Substitutions in a nanobody modelled against a Flavobacteriaceae HPt domain-containing protein

A helical glutamate is the most distinctive residue of the site considered here: in the starting model, the backbone of the nanobody's CDR2 loop gathers around it with hydrogen bonds. The target is an HPt domain-containing protein from Flavobacteriaceae, and the sequence shown may be one domain of it. All structures and outcomes are computational predictions, not experimental measurements.

Target sequence: MSKGYSLKNVNELSGGDDEFVAVLVQTFLEEIPPDLDSMVQAVDSDNPQMAYQYAHKMKPNLQLFDIDLLTQIKQVEAWSKNNKAKEQIKPVLNDIVAAVNNAIEHLKEDFA

Starting nanobody: EVQLLESGGGEVQPGGSLRLSCAASGFTLSSYYMSWYRQAPGKQREWVSYIGNLGFTIYAESVKGRFTISRDNAKNTLYLQMSSLRAEDTAVYYCAKIIVERVNGIAVKKGKVWGQGTLVTVKP

Computed backbone of the complex, before any changes:
């Protein structure tokens, strides 16, 4: 399995400044895991408004780290607006969790 | 008033160890991203390590595996444990509180609050 992330967009934003890259990595590692957990909990509790909120909140950082989840995030956002059963979104949710956790593990290996 | 006071610097032989401390007052240290920087004579100040408010740590490549950042929440104190010291580690070491804001959902560093520094000299 690949690293599940790349620094292409991070380096474009930071101009390759190691200090700025470090802030972006640190913030990802501190903020994405609780947002991911909150999104999952919102789905499990049948709270589509909160699920949308956390999916939408994570999107810029997932794109910044080049984590290929835009389609899946949009599916959670669409599910949230259409009042569909949570069973229909659970497979997509599992895919998001797996991809994000994989990226987190590799980021920790590369920067911690 | 926010204040950061570094201590623990001194002279050490190559291969030696030192533990730097940074006593924080005026804020709760564990609620912020905290960092160590260093400045060698004639060089620009450079980043050494970050610790976030949830405790994740990251390091500059030049110190990875030799330095450990940590904190003691009860003492409101940040630490840098330095091991396997080399001549190139000679520098004034600074503690910093990192002010982070969001721009379009992306965290950016807004600024830093610095301590006064503590000198580490690794004898040749």
């Amino acid at each position: 399995m690949s690293k599940g992330y790349s620094l292409k967009n991070v380096n474009e934003l930071s101009g390759g400044d190691d200090e700025f890259v470090a802030v972006l990595v640190q913030t990802f590692l501190e903020e994405i895991p609780p947002d991911l957990d909150s999104m999952v909990q919102a789905v499990d509790s049948d709270n589509p408004q909160m699920a949308y909120q956390y999916a939408h909140k994570m999107k810029p950082n997932l794109q910044l780290f080049d984590i290929d989840l835009l389609t899946q995030i949009k599916q959670v956002e669409a599910w949230s607006k259409n009042n569909k059963a949570k069973e229909q979104i659970k497979p997509v949710l599992n895919d998001i969790v797996a991809a994000v956790n994989n990226a987190i593990e590799h980021l920790k290996e590369d920067f911690a | 008033e926010v204040q950061l006071l570094e201590s623990g610097g001194g002279e050490v032989q190559p291969g030696g160890s030192l533990r730097l401390s940074c006593a924080a007052s005026g804020f709760t240290l564990s609620s912020y991203y905290m960092s160590w920087y260093r400045q060698a004579p004639g060089k620009q100040r450079e980043w050494v390590s970050y610790i976030g408010n949830l405790g994740f740590t990251i390091y500059a490549e030049s110190v990875k595996g030799r330095f450990t950042i940590s904190r003691d929440n009860a003492k409101n104190t940040l630490y840098l444990q330095m091991s396997s010291l080399r001549a190139e580690d000679t520098a004034v070491y600074y503690c910093a509180k990192i002010i982070v804001e969001r721009v379009n959902g992306i965290a950016v560093k807004k600024g830093k609050v610095w301590g006064q520094g503590t000198l580490v000299t690794v004898k040749p």

Residues are numbered sequentially along each chain, not by an antibody scheme. In the starting model, binder residues Asn53 to Phe56 supply the backbone hydrogen bonds to that glutamate, target Glu30. Binder Tyr33, Tyr50 and Ile58 lie along the target helix from Ala22 to Glu30, and binder Tyr37, Trp47, Lys109 and Lys112 surround target Glu19. CDR3 also reaches target Glu31 and a patch formed by Pro60, Asn61 and Leu64. All substitutions are in the binder, and each mutant is built on and compared with the best design so far.

Mutant 1 combines G55K, A107R and V108D. The Gly55 backbone hydrogen-bonds to target Glu30, Ala107 rests on target Thr27, and Val108 grazes target Phe20. The combination is disfavored by the calculation. Arg107 forms salt bridges with target Glu30 and Glu31, but the backbone at binder positions 53 to 55 loses its bonds to Glu30, and Asp108 sets a charge against Phe20. Either change could outweigh the new ion pairs.

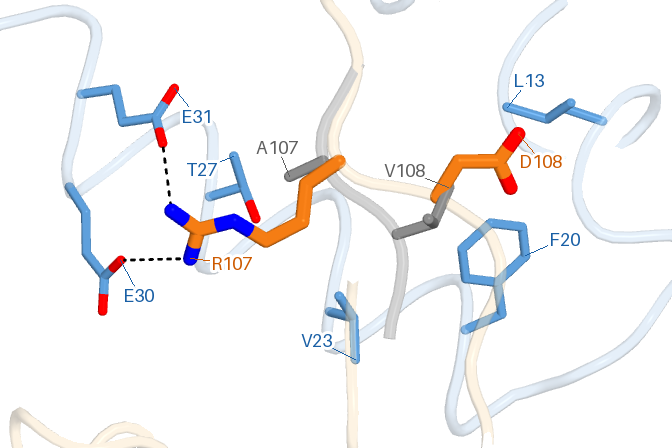
A107R and V108D near target Phe20, Thr27, Glu30 and Glu31, with old side chains in gray, new ones in orange and target residues in blue. Each close-up shows one of several predicted models, with close polar atoms joined by dashes; the discussion ignores those that don't recur across predictions.

Mutant 2 carries Y50W, L54Y and R102K. Tyr50 lies against target Ala22, Val23 and Gln26, Leu54 contacts target Glu30, and Arg102 pairs with target Glu31. Predicted affinity decreases sharply. The complex cannot be modelled reliably, so contacts offer no explanation, although tryptophan may be too bulky at position 50.

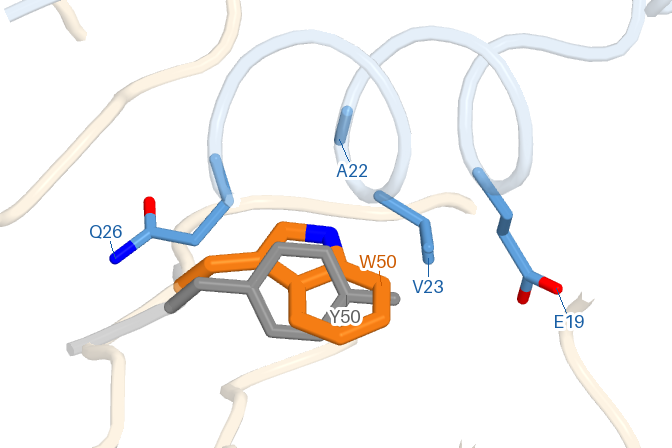
Y50W beside target Glu19, Ala22, Val23 and Gln26.

Mutant 3 carries Y33P, G52E and I106S. Tyr33 covers target Gln26, Thr27 and Glu30, Gly52 just reaches Gln26 and Glu30, and Ile106 sits on target Pro60, Asn61 and Leu64. The set is computed to be highly unfavorable, and no dependable binding mode emerges. Loop distortion, repulsion from Glu30 and lost nonpolar contact are all possible causes.

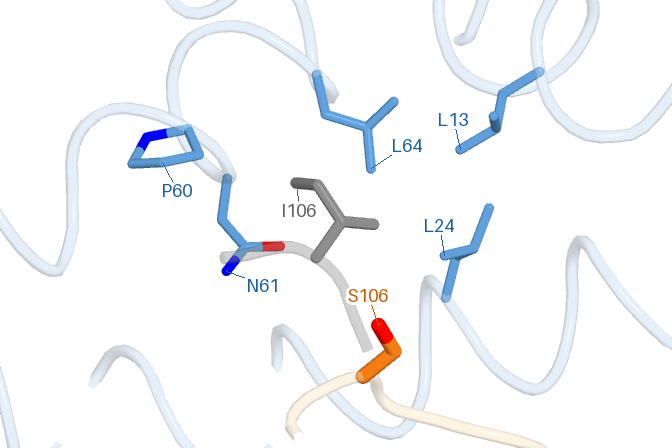
I106S laid onto the earlier design's pose, with target Pro60, Asn61 and Leu64.

Mutant 4, G52P, changes only the glycine next to target Gln26 and Glu30. It is expected to reduce affinity. The binder's placement becomes uncertain, perhaps because this part of CDR2 needs the small size or flexibility of glycine.

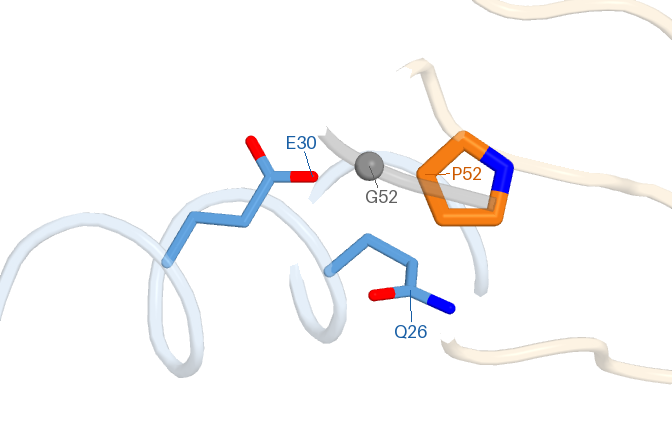
G52P beside target Gln26 and Glu30.

Mutant 5, V100N, replaces a CDR3 valine in marginal contact with target Thr27. Predicted affinity decreases, and the starting nanobody remains the best design so far. There is no trustworthy model of the complex to show why.

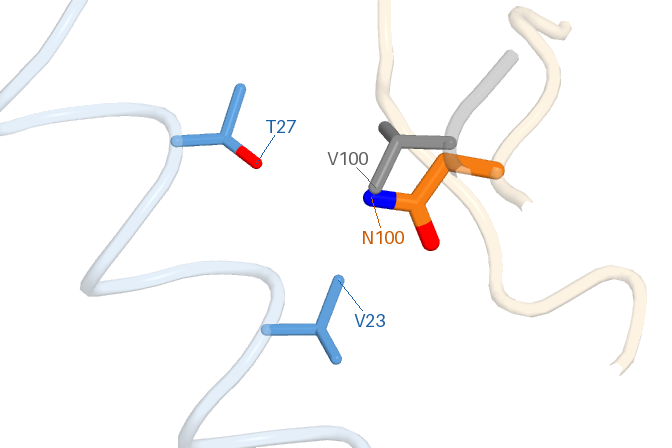
V100N near target Val23 and Thr27.

Mutant 6, Y33I, exchanges the CDR1 ring that spans target Gln26, Thr27 and Glu30 for a branched aliphatic group. It is favored by the calculation and carried forward. Ile33 touches only Gln26, while binder Val100 now settles against Thr27. The smaller side chain may allow neighboring residues to fit the helix more closely.

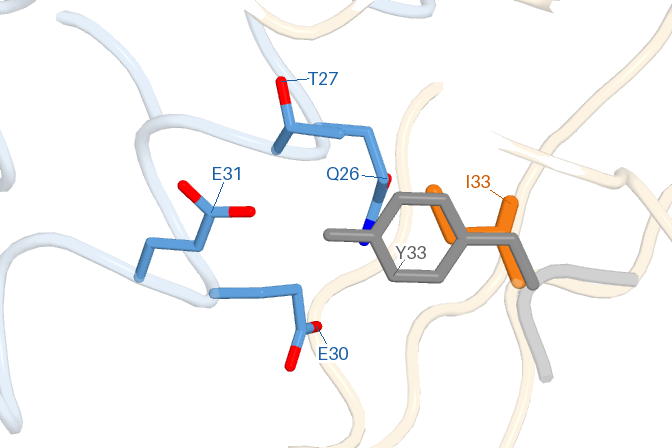
Y33I with target Gln26, Thr27, Glu30 and Glu31.

Mutant 7 pairs T57S with I106V. Thr57 skims target Phe111 and Ala112, and Ile106 covers target Pro60, Asn61 and Leu64. Predicted affinity is essentially unchanged, and the pair is not kept. Ser57 stays peripheral and Val106 retains only Pro60, which suggests that some trimming at this patch is tolerated.

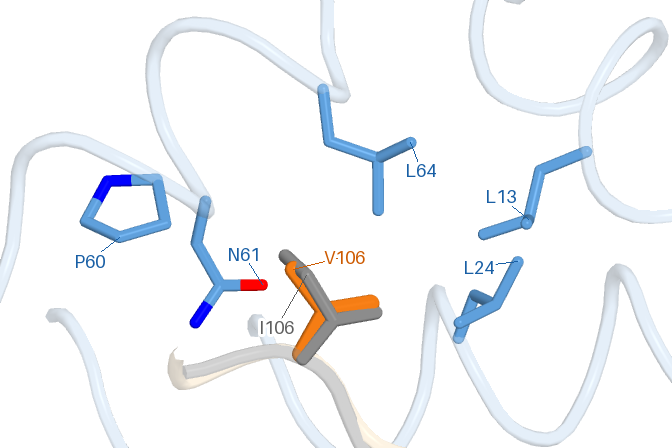
I106V facing target Pro60, Asn61 and Leu64.

Mutant 8, I58P, alters a CDR2 residue that now nestles among target Ala22, Val25, Gln26 and Phe111. It is computed to be unfavorable. Pro58 makes no lasting contact, and the binder shifts, drawing its Trp47 off target Ala22 and its Tyr50 off target Val23 and Gln26. New hydrogen bonds, from binder Ser35 to target Glu19 and binder Asn53 to target Glu30, apparently do not compensate.

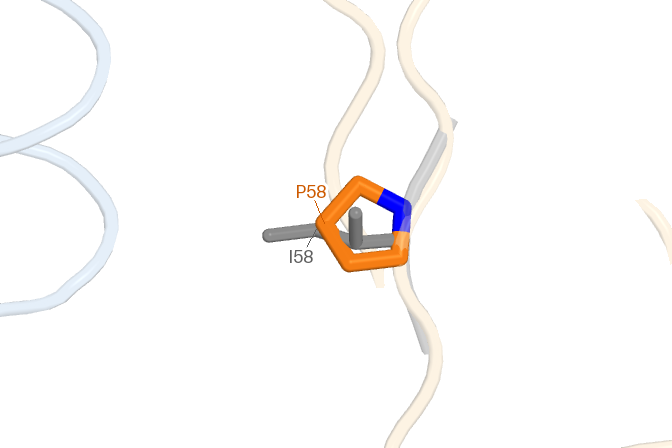
I58P, with the old binder laid onto the new pose.

Mutant 9 combines G52E, I58D and V100Y. Gly52 borders target Gln26 and Glu30, Ile58 occupies the patch by target Phe111, and Val100 touches target Thr27. The calculation strongly disfavors this mutant and yields no reliable complex. Added carboxylates plausibly suit this acidic surface poorly, though the individual effects cannot be separated.

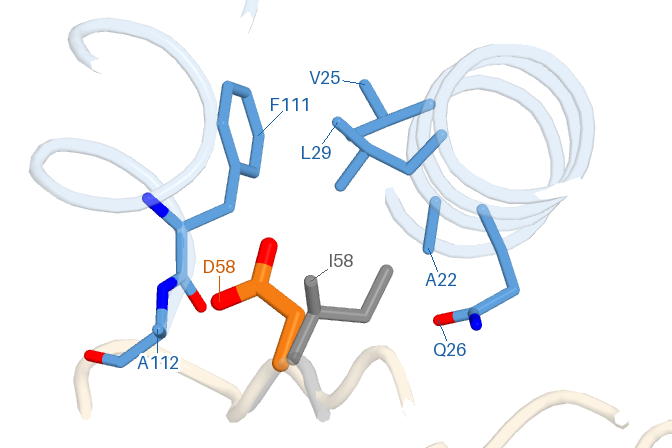
I58D laid onto the earlier design's pose, with target Ala22, Val25, Gln26 and Phe111.

Mutant 10, L54K, replaces a leucine that meets target Glu30 through both backbone and side chain. The effect is computed to be roughly neutral, and leucine stays. Lys54 preserves those interactions and adds a hydrogen bond to the Glu30 backbone, while binder Val100 leaves target Thr27. No salt bridge forms, which may be why the charge brings no benefit.

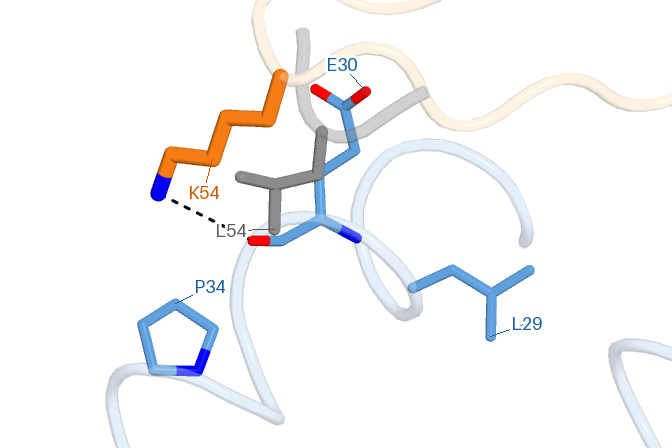
L54K near target Leu29, Glu30 and Pro34.

Mutant 11, V100Q, replaces the valine resting on target Thr27. Predicted affinity hardly moves, and valine is retained. Gln100 hydrogen-bonds to Thr27, while binder Gly105 loses its backbone bond to target Asn61, possibly an even trade. Glutamine may fare better than asparagine did because of its longer reach, although position 33 also differed between those mutants.

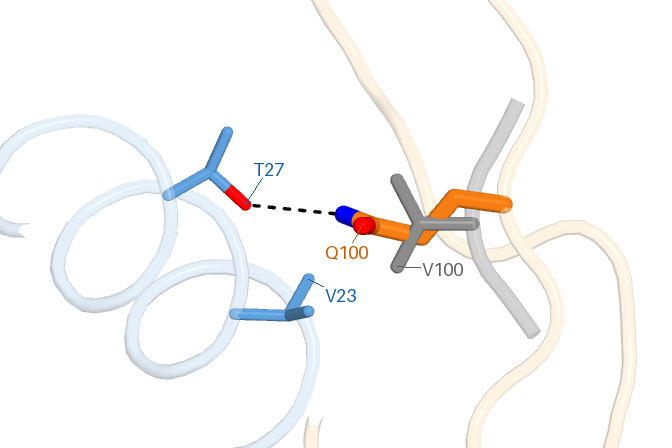
V100Q near target Val23 and Thr27.

Mutant 12, I58L, puts an isomer in place of the isoleucine contacting target Ala22, Val25, Gln26 and Phe111. It is expected to reduce affinity. Leu58 leaves that patch for target Asp18, and binder Tyr50 loses target Gln26. Hydrophobicity alone thus seems insufficient here, and the position of the branch probably matters.

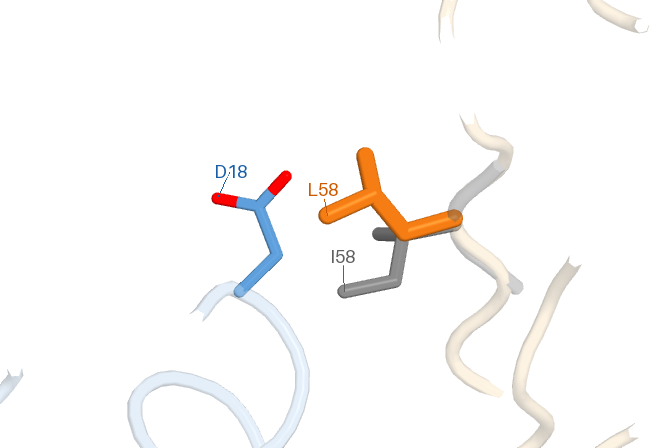
I58L near target Asp18, with the old binder laid onto the new pose.

Mutant 13, I58N, replaces the same isoleucine, on the same patch, with a small amide. Predicted affinity increases, making this the best design so far. Asn58 only brushes target Asp18, and the binder moves: its Ile33 gains target Ala22 and Val23 and its Ser35 bonds to target Glu19, while its Trp47 and Tyr50 give up some packing. The gain may come from this alternative seating. I58P caused a similar shift and was disfavored, however, so the contacts do not fully explain the result.

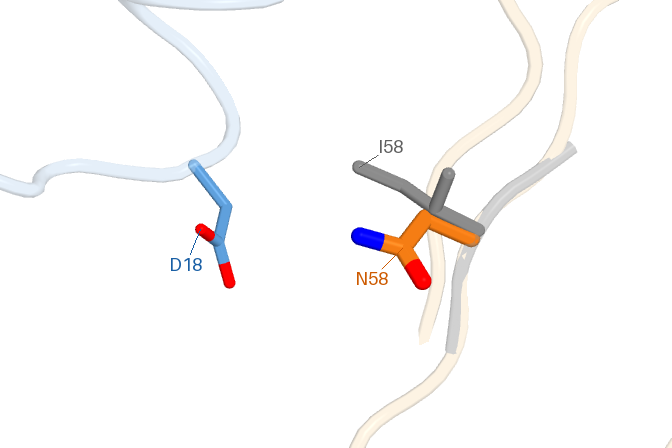
I58N near target Asp18, with the old binder laid onto the new pose.

Mutant 14, N53R, changes an asparagine that now bonds to target Gln26 through its backbone and to target Glu30 through its side chain. The calculation shows no clear preference, and Asn53 stays. Arg53 keeps the backbone bond and forms a salt bridge with Glu30, perhaps merely exchanging one polar interaction for another of similar value.

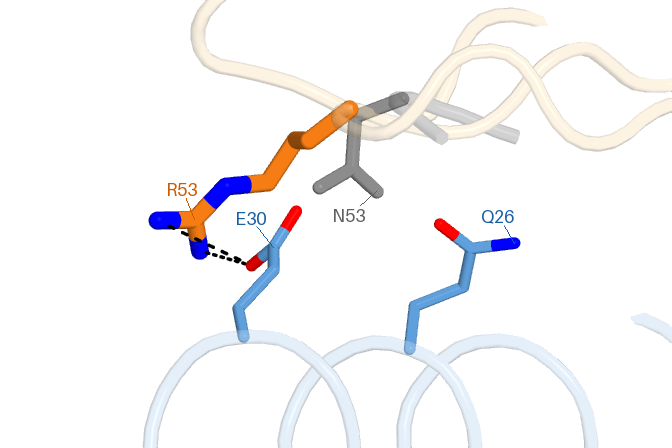
N53R with target Gln26 and Glu30.

Mutant 15 combines N53S with G105Y. Asn53 bonds to target Gln26 and Glu30, and Gly105 offers only a backbone hydrogen bond to target Asn61. The pair is expected to enhance affinity and is carried forward. Ser53 hydrogen-bonds to both Gln26 and Glu30, while Tyr105 keeps the Asn61 bond and lies against target Lys57 and Pro60. An aromatic ring suits proline and the aliphatic stem of lysine, but either substitution could account for the gain.

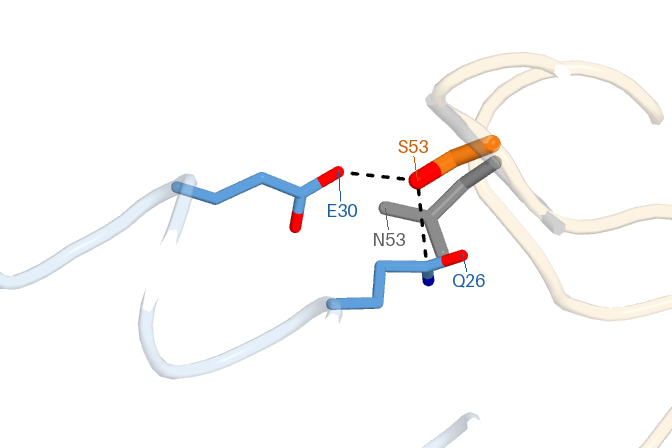
N53S with target Gln26 and Glu30.

Mutant 16 carries S53R, N58I and K109P. Ser53 bonds to target Gln26 and Glu30, Asn58 scarcely reaches target Asp18, and Lys109 pairs with target Asp17 and Glu19 while touching Phe20. The set is computed to be favorable and becomes the best design so far. Arg53 bridges to both target Glu30 and Glu31, Ile58 regains target Ala22, Val25, Gln26 and Phe111, and Pro109 rests on target Phe20 and Val23. Binder Trp47 and Tyr50 recover packing, and the contacts that binder Ile33 and Ser35 gained with I58N disappear. Arginine may be more useful in this seating, where it also reaches Glu31, but its share is not isolated.

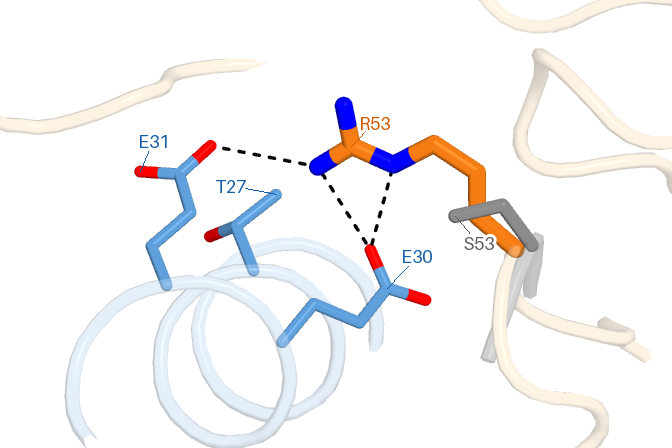
S53R with target Thr27, Glu30 and Glu31, the old binder laid onto the new pose.

Mutant 17, I58S, shortens the restored side chain lying on target Ala22, Val25, Gln26 and Phe111. It is disfavored by the calculation. Ser58 makes only glancing contact, and binder Phe56 also loses Phe111. Serine appears to vacate the patch without the alternative seating that accompanied asparagine.

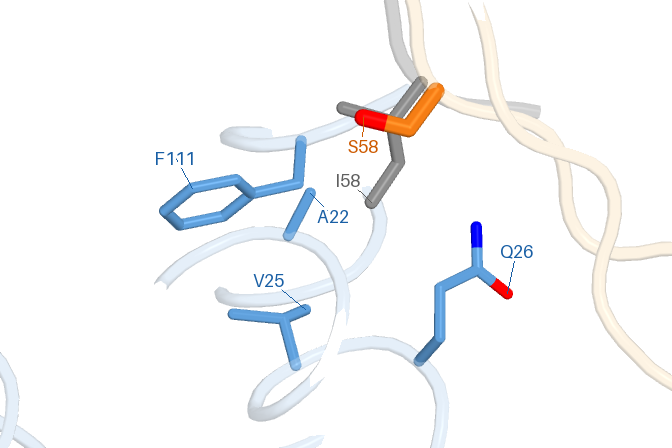
I58S facing target Ala22, Val25, Gln26 and Phe111.

Mutant 18, N104W, enlarges a CDR3 residue that leans on target Pro60. Predicted affinity decreases greatly. Despite its size, Trp104 hardly reaches Pro60. That small loss does not explain so large an effect, and asparagine may instead be supporting the shape of the loop.

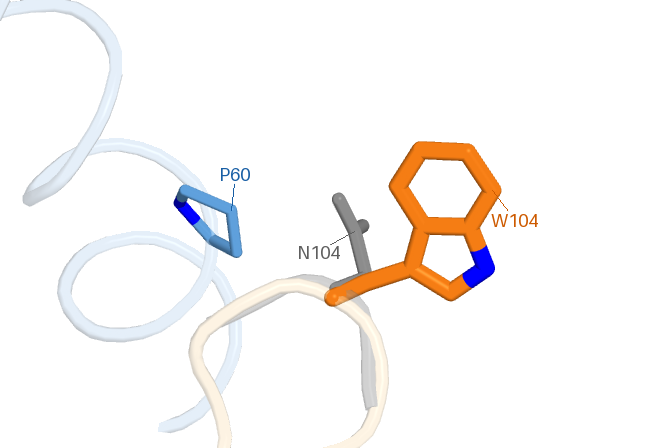
N104W beside target Pro60.

Mutant 19 pairs L54H with Y105I. Leu54 touches target Glu30, and Tyr105 covers target Lys57 and Pro60 while its backbone bonds to target Asn61. The pair is computed to be strongly unfavorable. His54 still meets Glu30, but Ile105 retains only Pro60. Binder Arg53 also loses target Glu31, and binder Asn104 loses Pro60. A β-branched residue may unsettle the CDR3 tip, although a contribution from histidine cannot be excluded.

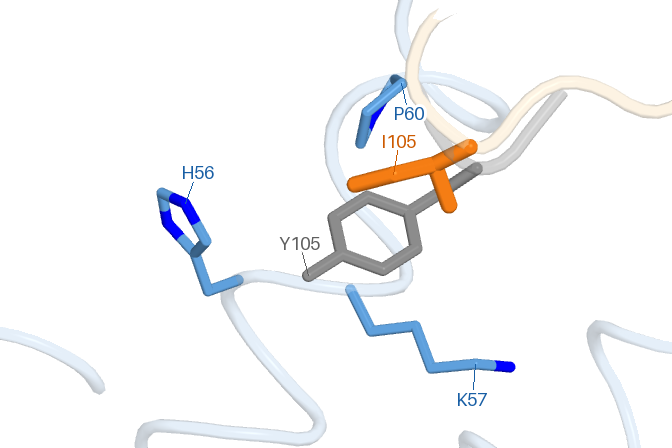
Y105I with target His56, Lys57 and Pro60.

The best design overall is mutant 16, which differs from the start by Y33I, N53R, G105Y and K109P. Its predicted affinity is much higher than that of the starting nanobody, and its interface is modelled with confidence.

Final nanobody: EVQLLESGGGEVQPGGSLRLSCAASGFTLSSYIMSWYRQAPGKQREWVSYIGRLGFTIYAESVKGRFTISRDNAKNTLYLQMSSLRAEDTAVYYCAKIIVERVNYIAVPKGKVWGQGTLVTVKP

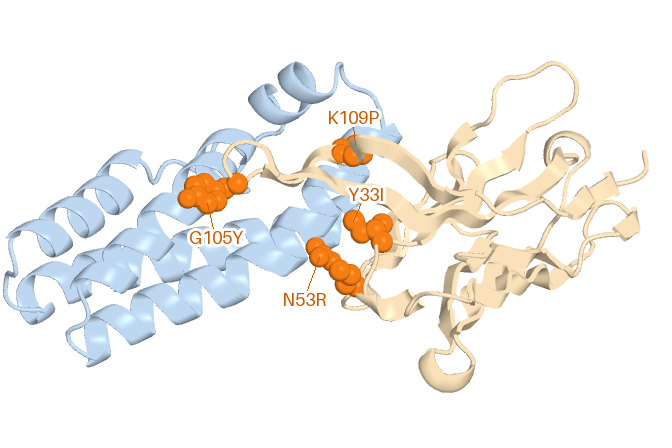
The final complex, with the target in pale blue, the binder in pale orange and side chains that differ from the start as orange spheres.

The predictions favor a binder that covers the exposed target helix with close-fitting nonpolar groups and meets its glutamates with hydrogen-bond donors and positive charges. On the helix, binder Trp47 and Tyr50 lie over target Glu19 and Ala22, Val108 and Pro109 over target Phe20, and Phe56 and Ile58 over target Gln26 and the nearby Phe111. Isoleucine is preferred to tyrosine at binder position 33, and to leucine, proline or serine at 58, where asparagine is favored in a shifted pose. Target Glu19 is met by binder Tyr37 and Lys112, and target Glu30 and Glu31 by binder Arg53, with Arg102 also pairing with Glu31. At target Lys57, Pro60 and Leu64, the favored CDR3 presents asparagine at 104, tyrosine at 105 and an aliphatic residue at 106.

The calculations tolerate lysine at binder position 54 and glutamine at 100. They argue against proline in place of Gly52, asparagine at 100 and tryptophan at 104. On the weaker evidence of combined substitutions, they also disfavor adding acidic side chains to the binding face or giving up the aromatic ring at 105.